# Mutating a minibinder against a DUF305 domain-containing protein

The target is a DUF305 domain-containing protein from Pseudomonadota.

Target sequence: MRIAIPLALSLFALASPAGAEGLHDHSAMAHASPAQASNPKATAFADQTSKAMERMHAGMMRAPTNGDPRHNFLSQMIPHHQGAVDMAKAALLATDDPEIRNLAQSIIVEQQYEIDLMTRLLAAKPQAAKAEIPQPKDSK

Starting binder sequence: QTFAEILKEFPRSEDEARAMFEKLIERARRRRAAGDDEGFEHSKEQLRELSRAHPAVAKEFADDLRELL

The predicted pose of the binder on its target:
């Protein structure tokens, strides 16, 4: 009785979208419109992550840079990490999936630590073992 | 944005606050065991901030916090 998988067939098309083949052309559509196209949490997530990426990109483009890769790495990675934290917050607003929510919380706590560390390193000067730094590499 | 400012918005349930305490405690212990002194001190600071934001849940971890802090 392979044909006995009727819920795969009947449920597959009719229960939901198949309502579409039913004739409730306008009414059925208005009544049974798919949650996908009007899912407010999915729409908010897309908007929030798009805005987080825009802020991240702007921050990385505006990050002060010079001829020192140490400086440039730190100044650019800070806004990159803030974008990841923003996206994790967007996930916490968007889904009830406990595995995703736990992952988002992990991202927040680890990346916030790394932001704090990079901020401190950016404010500090290189180690004394690199006392050759004043060399004229900086032509500006 | 600081961690303290994030804690004004998240976590939004006591269950999630417990999960965050467990995660920070585990990380603090791992960093201490690895000799990562700066990371350990930072994890302790995050635990203090979380405890201020969720004092009722912090009581459930009193032994862990006493050991670490």
């Amino acid at each position: 009785m392979r044909i006995a998988i009727p819920l795969a067939l009947s449920l597959f098309a009719l229960a939901s979208p198949a309502g579409a083949e039913g004739l409730h052309d306008h009414s059925a559509m208005a009544h049974a419109s798919p949650a996908q196209a009007s899912n407010p949490k999915a729409t908010a997530f897309a908007d929030q992550t798009s805005k987080a990426m825009e802020r991240m990109h702007a921050g990385m483009m505006r990050a002060p840079t010079n001829g020192d890769p140490r400086h440039n790495f730190l100044s650019q990675m800070i806004p990159h990490h803030q974008g990841a934290v923003d996206m994790a917050k967007a996930a916490l607003l968007a889904t009830d999936d406990p595995e995703i929510r736990n992952l988002a919380q992990s991202i927040i706590v680890e990346q916030q630590y790394e932001i704090d560390l990079m901020t401190r390193l950016l404010a500090a000067k290189p180690q004394a073992a690199k006392a050759e730094i004043p060399q004229p590499k900086d032509s500006k | 944005q600081t961690f303290a400012e994030i804690l004004k918005e998240f976590p939004r349930s006591e269950d999630e606050a417990r999960a965050m305490f467990e995660k920070l405690i585990e990380r603090a212990r791992r960093r201490r065991a690895a000799g990562d002194d700066e990371g350990f001190e930072h994890s302790k600071e995050q635990l203090r901030e979380l405890s201020r934001a969720h004092p009722a849940v912090a009581k459930e971890f009193a032994d862990d916090l006493r050991e670490l802090l």

All structures here are models, and every effect on binding is a computed estimate that has not been tested experimentally.

## Step 1: I6T and M20F

Together, I6T in the binder's first helix and M20F in its second weaken predicted binding. Originally, Ile6 rests against target Ile108 and Gln112, and Met20 against target Gln105 and Val109. The double mutant cannot be placed reliably on the target, so there are no new contacts to read, and neither mutation can be blamed alone. The starting sequence remains the working design.

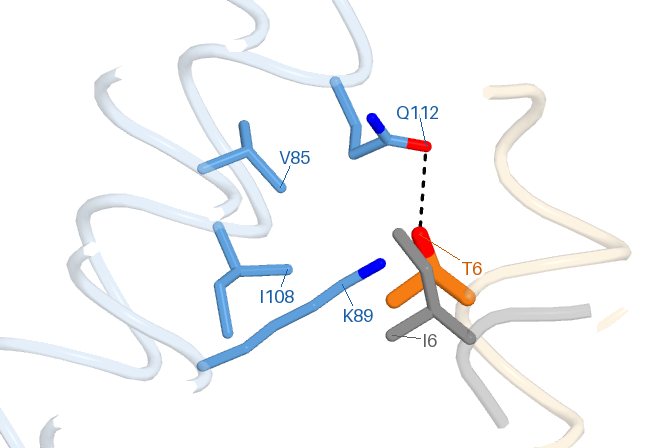
I6T beside target Val85, Lys89, Ile108 and Gln112, with the old side chain gray, the new one orange and target residues blue. Only one of the repeated predictions is pictured each time, with dashes for its possible hydrogen bonds; only those that persist from model to model count as bonds in the text.

## Step 2: R12M

R12M, in the loop after the binder's first helix, is predicted to be beneficial. Arg12 only grazes target Leu93, whereas Met12 lies against target Gln105, suggesting that a flexible, nonpolar chain settles better here. Binder Glu16 now hydrogen-bonds to that glutamine through its side chain instead of its backbone. Binder Gln1 loses its backbone hydrogen bond to target Gln112, and binder Leu24 leaves target Val109. Met12 joins the working design.

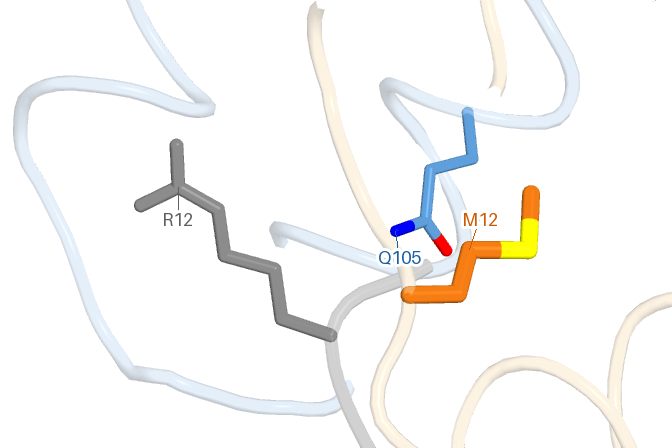
R12M near target Gln105, with the old binder superimposed on the new pose.

## Step 3: M20H

With M20H in the second helix, computed binding goes down. Met20 touches target Gln105 and Val109; His20 keeps the glutamine but trades the valine for target Ser106. The polar imidazole is probably a poorer cover for this partly hydrophobic surface, and Met20 stays.

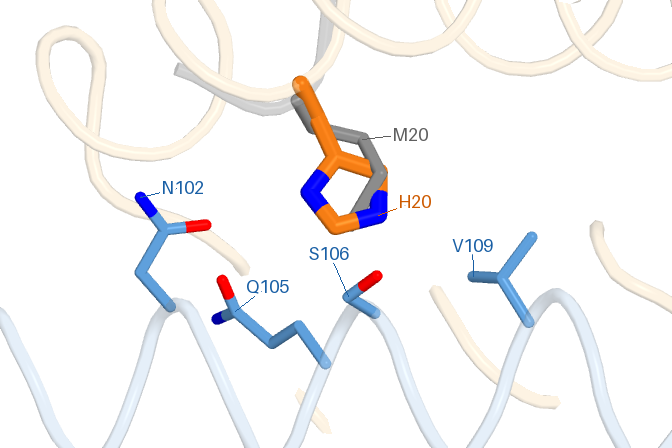
M20H among target Asn102, Gln105, Ser106 and Val109.

## Step 4: M12S

The loop mutation M12S gives a much poorer predicted binder. Met12 leans on target Gln105, while the serine variant has no trustworthy docked structure. Serine may simply be too short and polar to supply that packing. The working design keeps methionine.

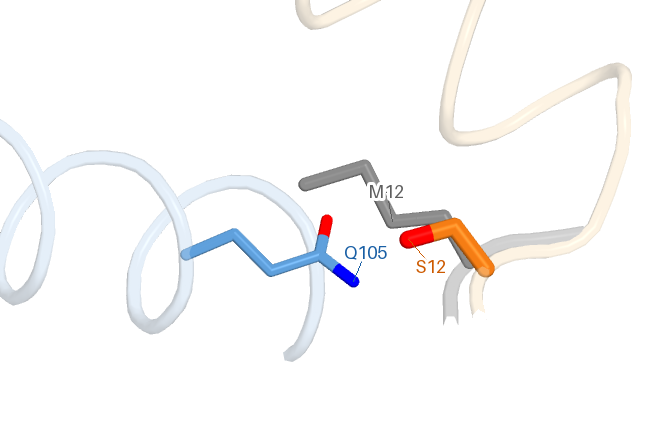
M12S near target Gln105, with the variant superimposed on the earlier design's pose.

## Step 5: Q1H and G39I

Combining Q1H at the binder's N terminus with G39I in its third helix comes out far behind in the prediction. Beforehand, Gln1 hydrogen-bonds to target Lys89 and Gly39 just brushes target Tyr113; afterward, the binder's placement is uncertain. A lost hydrogen bond or crowding by isoleucine could be responsible, but the two cannot be separated. Both mutations are dropped.

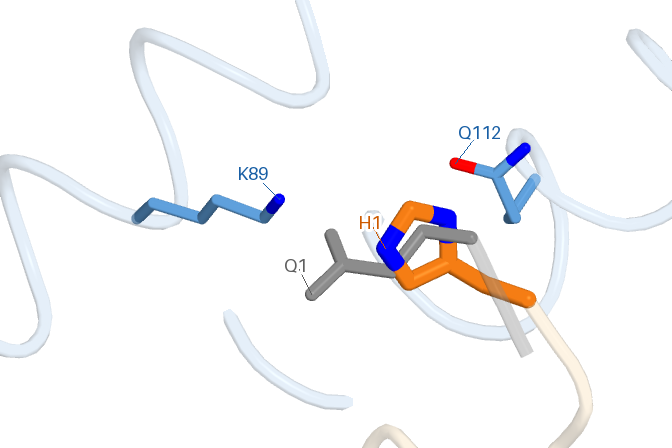
Q1H beside target Lys89 and Gln112.

## Step 6: D37Q

D37Q, in the third helix, is predicted to be neutral. Neither aspartate nor glutamine makes a persistent contact with the target, which fits the indifference to losing this charge. Asp37 stays.

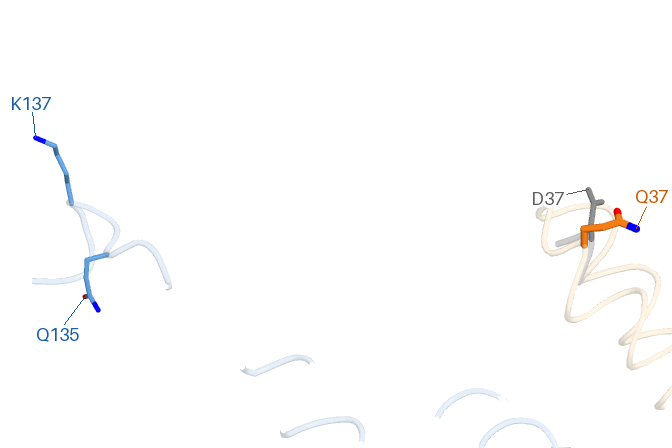
D37Q shown with target Gln135 and Lys137.

## Step 7: D37N

D37N leaves computed binding about where it is. Asparagine removes the charge while preserving aspartate's size, and it too finds no lasting partner on the target. The working design is unchanged.

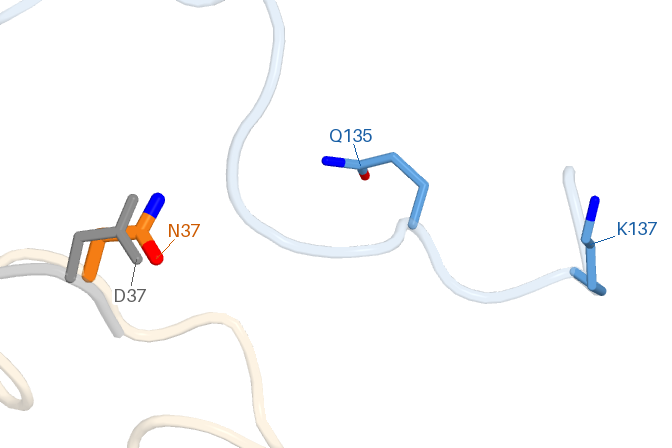
D37N shown with target Gln135 and Lys137.

## Step 8: H42W

H42W, further along the third helix, comes out about level in the prediction. Both rings sit against target Tyr113, and the larger indole picks up no additional partner. Histidine apparently supplies enough ring surface already, and it is retained.

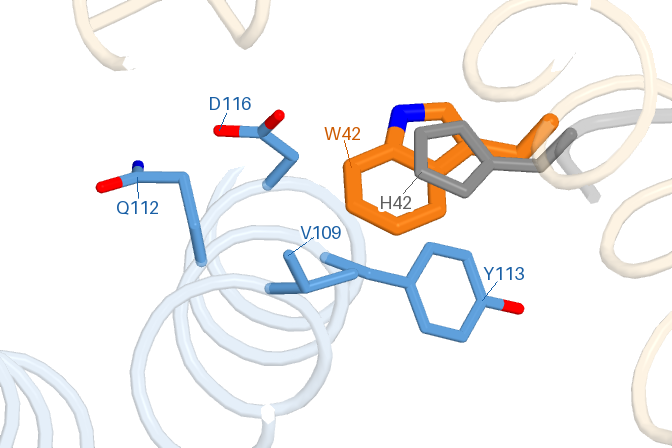
H42W among target Val109, Gln112, Tyr113 and Asp116.

## Step 9: Q1S

Predicted binding is weaker with Q1S at the N terminus. Gln1 hydrogen-bonds to target Lys89, but Ser1 holds no consistent contact, presumably for lack of reach. Binder Thr2 now meets target Gln112, which seems insufficient compensation. Gln1 stays.

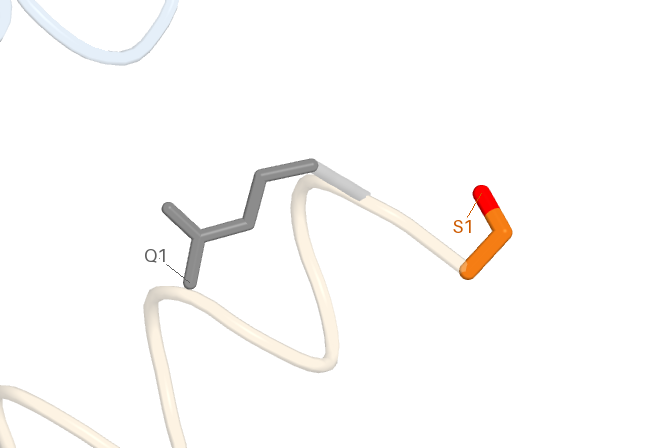
Q1S with the old binder superimposed on the new pose and no target residue near enough to draw.

## Step 10: K23R and E38K

Pairing K23R in the second helix with E38K in the third is predicted to be deleterious. Like Lys23, Arg23 touches target Ser106 and hydrogen-bonds to target Asn102, though no longer to its backbone. Glu38 forms a salt bridge with target Arg120, whereas Lys38 merely skims target Tyr113. Reversing the charge beside an arginine is a plausible cost, but neither mutation is tested alone. Neither is kept.

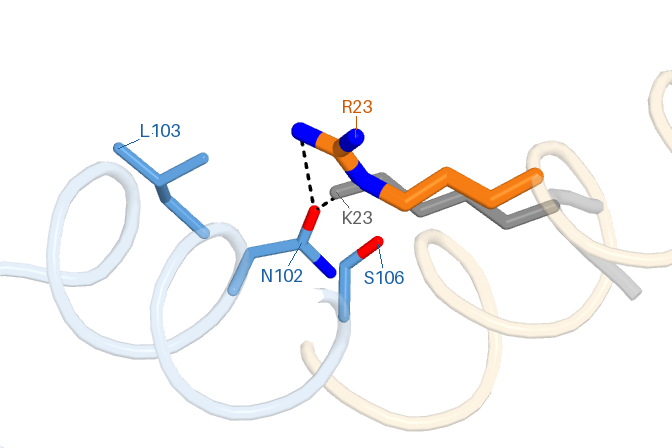
K23R beside target Asn102, Leu103 and Ser106.

## Step 11: E16K

Computed binding falls sharply with E16K, early in the second helix. Glu16 nestles against target Arg101 and Gln105, forming a salt bridge with the first and a hydrogen bond with the second. The lysine variant yields no dependable complex. It likely replaces attraction to the arginine with repulsion, and Glu16 remains in the working design.

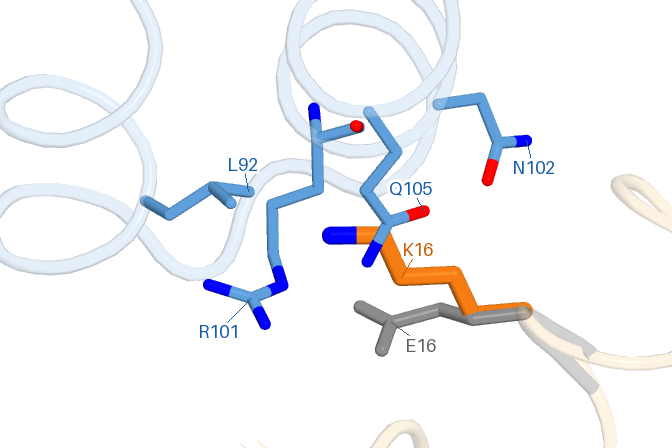
E16K near target Leu92, Arg101, Asn102 and Gln105, with the variant superimposed on the earlier design's pose.

## Step 12: M20F

M20F, now made alone with Met12 present, comes out ahead in the prediction. Phe20 keeps methionine's contacts with target Gln105 and Val109 and adds target Ser106. The backbones of binder Phe10, Pro11 and Glu16 gain hydrogen bonds to target Gln105, Arg101 and Asn102, respectively, although Glu16 loses its side-chain bond to the glutamine. The broad nonpolar ring may help seat the neighboring loop as well as cover more of the target helix. Phe20 is carried forward.

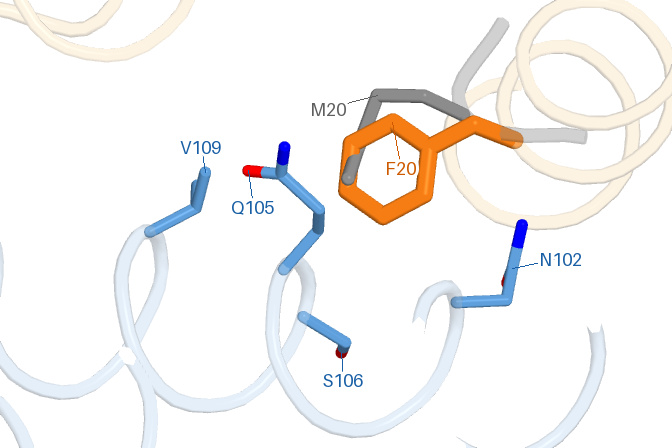
M20F among target Asn102, Gln105, Ser106 and Val109.

## Step 13: F20S

F20S makes predicted binding much weaker. Ser20 maintains none of the ring's contacts with target Gln105, Ser106 and Val109, and the backbone hydrogen bonds gained in step 12 disappear. Binder Ile6 regains contact with target Gln112, to little apparent benefit. This supports the idea that nonpolar bulk at position 20 steadies the surrounding interface. Phe20 stays.

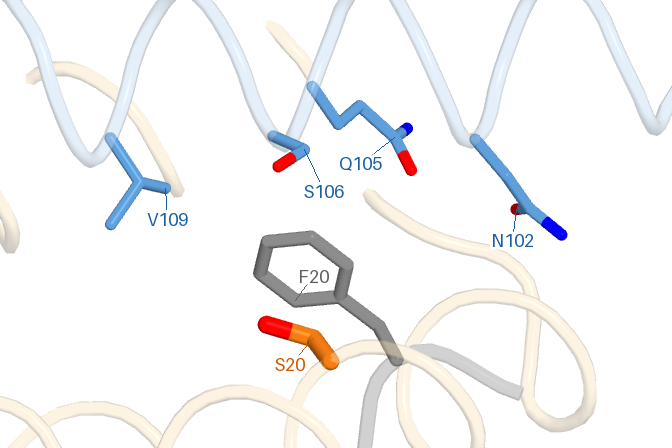
F20S among target Asn102, Gln105, Ser106 and Val109.

## Step 14: M12F

M12F, back in the loop, is predicted to be strongly deleterious. Phe12 still touches target Gln105, and binder Glu16 recovers its packing and hydrogen bond with that residue. However, the backbone hydrogen bonds from binder Phe10, Pro11 and Glu16 are lost. A rigid ring may displace the loop where methionine can bend to fit. Met12 is retained.

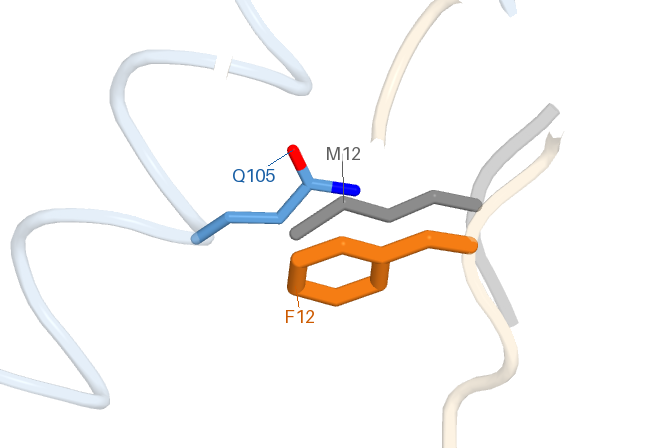
M12F beside target Gln105.

## Step 15: I6T and Q46T

With I6T in the first helix and Q46T in the third, computed binding goes up. Thr6 preserves isoleucine's contact with target Ile108, while Thr46 scarcely reaches target Val109, on which Gln46 rests. Binder Glu38 gains contact with target Tyr113. These changes do not clearly explain the gain, and the credit belongs to the pair. Both enter the working design, which now includes the two mutations that fall behind in step 1, so their effect appears to depend on the surrounding sequence.

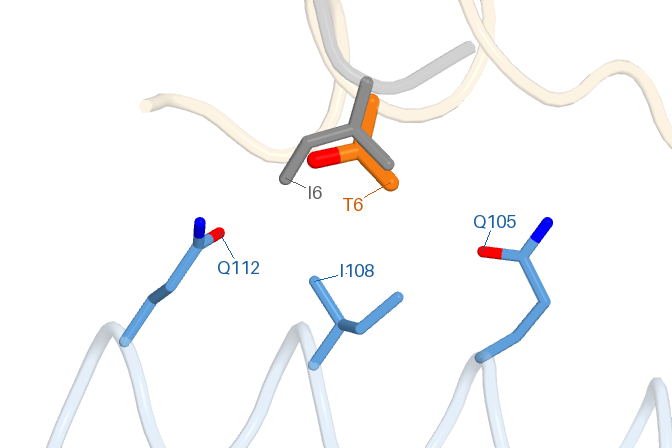
I6T beside target Gln105, Ile108 and Gln112.

## Step 16: F20H and H42K

F20H in the second helix plus H42K in the third gives a far poorer predicted binder. In the working design, Phe20 covers target Gln105 and Ser106, while His42 hydrogen-bonds to target Glu110 and lies against target Tyr113. The mutant's position is too uncertain to assign contacts. Step 3 makes His20 a suspect, but Lys42 could also contribute. Both are discarded.

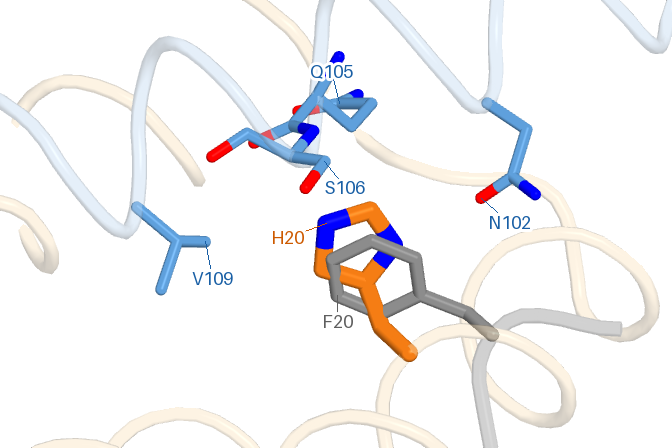
F20H among target Asn102, Gln105, Ser106 and Val109.

## Step 17: D64E

Predicted binding is essentially unchanged by D64E in the fourth helix. The mutation lengthens the side chain while keeping its charge, and neither version engages the target consistently. Asp64 stays.

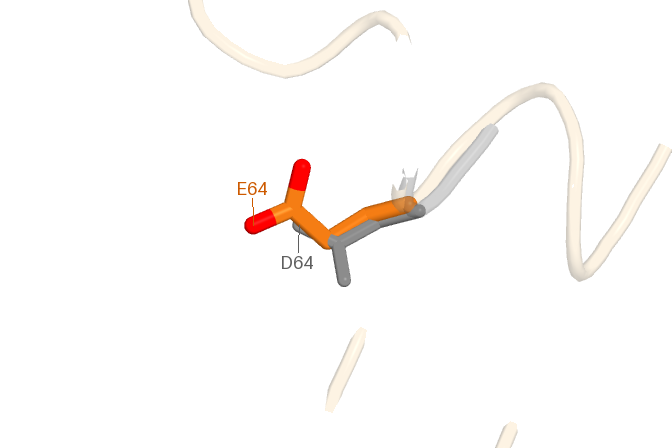
D64E, with no target residue near enough to draw.

## The resulting design and what the predictions favor

The best design overall comes from step 15 and carries I6T, R12M, M20F and Q46T. Its predicted binding is much stronger than that of the starting design, and its interface is modeled with confidence.

Final binder sequence: QTFAETLKEFPMSEDEARAFFEKLIERARRRRAAGDDEGFEHSKETLRELSRAHPAVAKEFADDLRELL

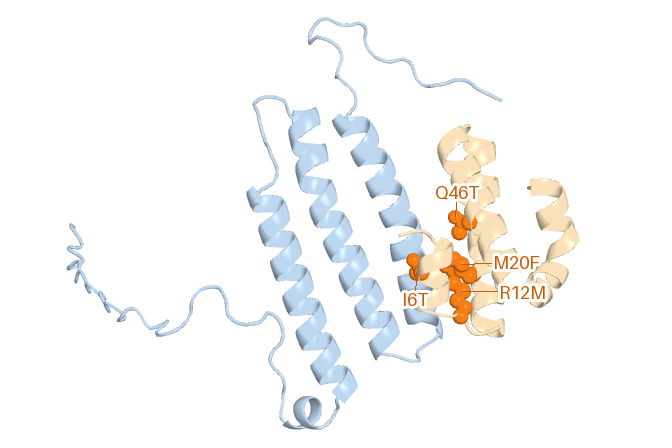
The whole final complex, with the target pale blue, the binder pale orange and side chains that differ from the start as orange spheres.

The predictions favor nonpolar side chains of the right shape around target Gln105. At binder position 12, flexible methionine does better than arginine, serine or phenylalanine. At position 20, phenylalanine outperforms methionine, while histidine and serine are unfavorable. Binder Phe10 extends this packing to target Lys89, Leu92 and Leu93, and binder Phe3 to target Val109, although neither is varied. Threonines at binder positions 6 and 46 are supported only as a pair.

Around that core, the models favor complementary polar groups: acids at binder positions 16 and 38 for target Arg101 and Arg120, and a glutamine at position 1 to reach target Lys89. Binder Lys23 hydrogen-bonds to target Asn102, and binder Arg27 and Arg31, both unvaried, form salt bridges with target Glu110. A ring at binder position 42 suits target Tyr113, with histidine and tryptophan about equal.

The predictions argue against shrinking binder positions 1, 12 or 20 to serine, placing a rigid ring at 12, or reversing the charge at 16 and possibly 38. The substitutions tried at positions 37 and 64, which lack stable target contacts, offer no predicted gain.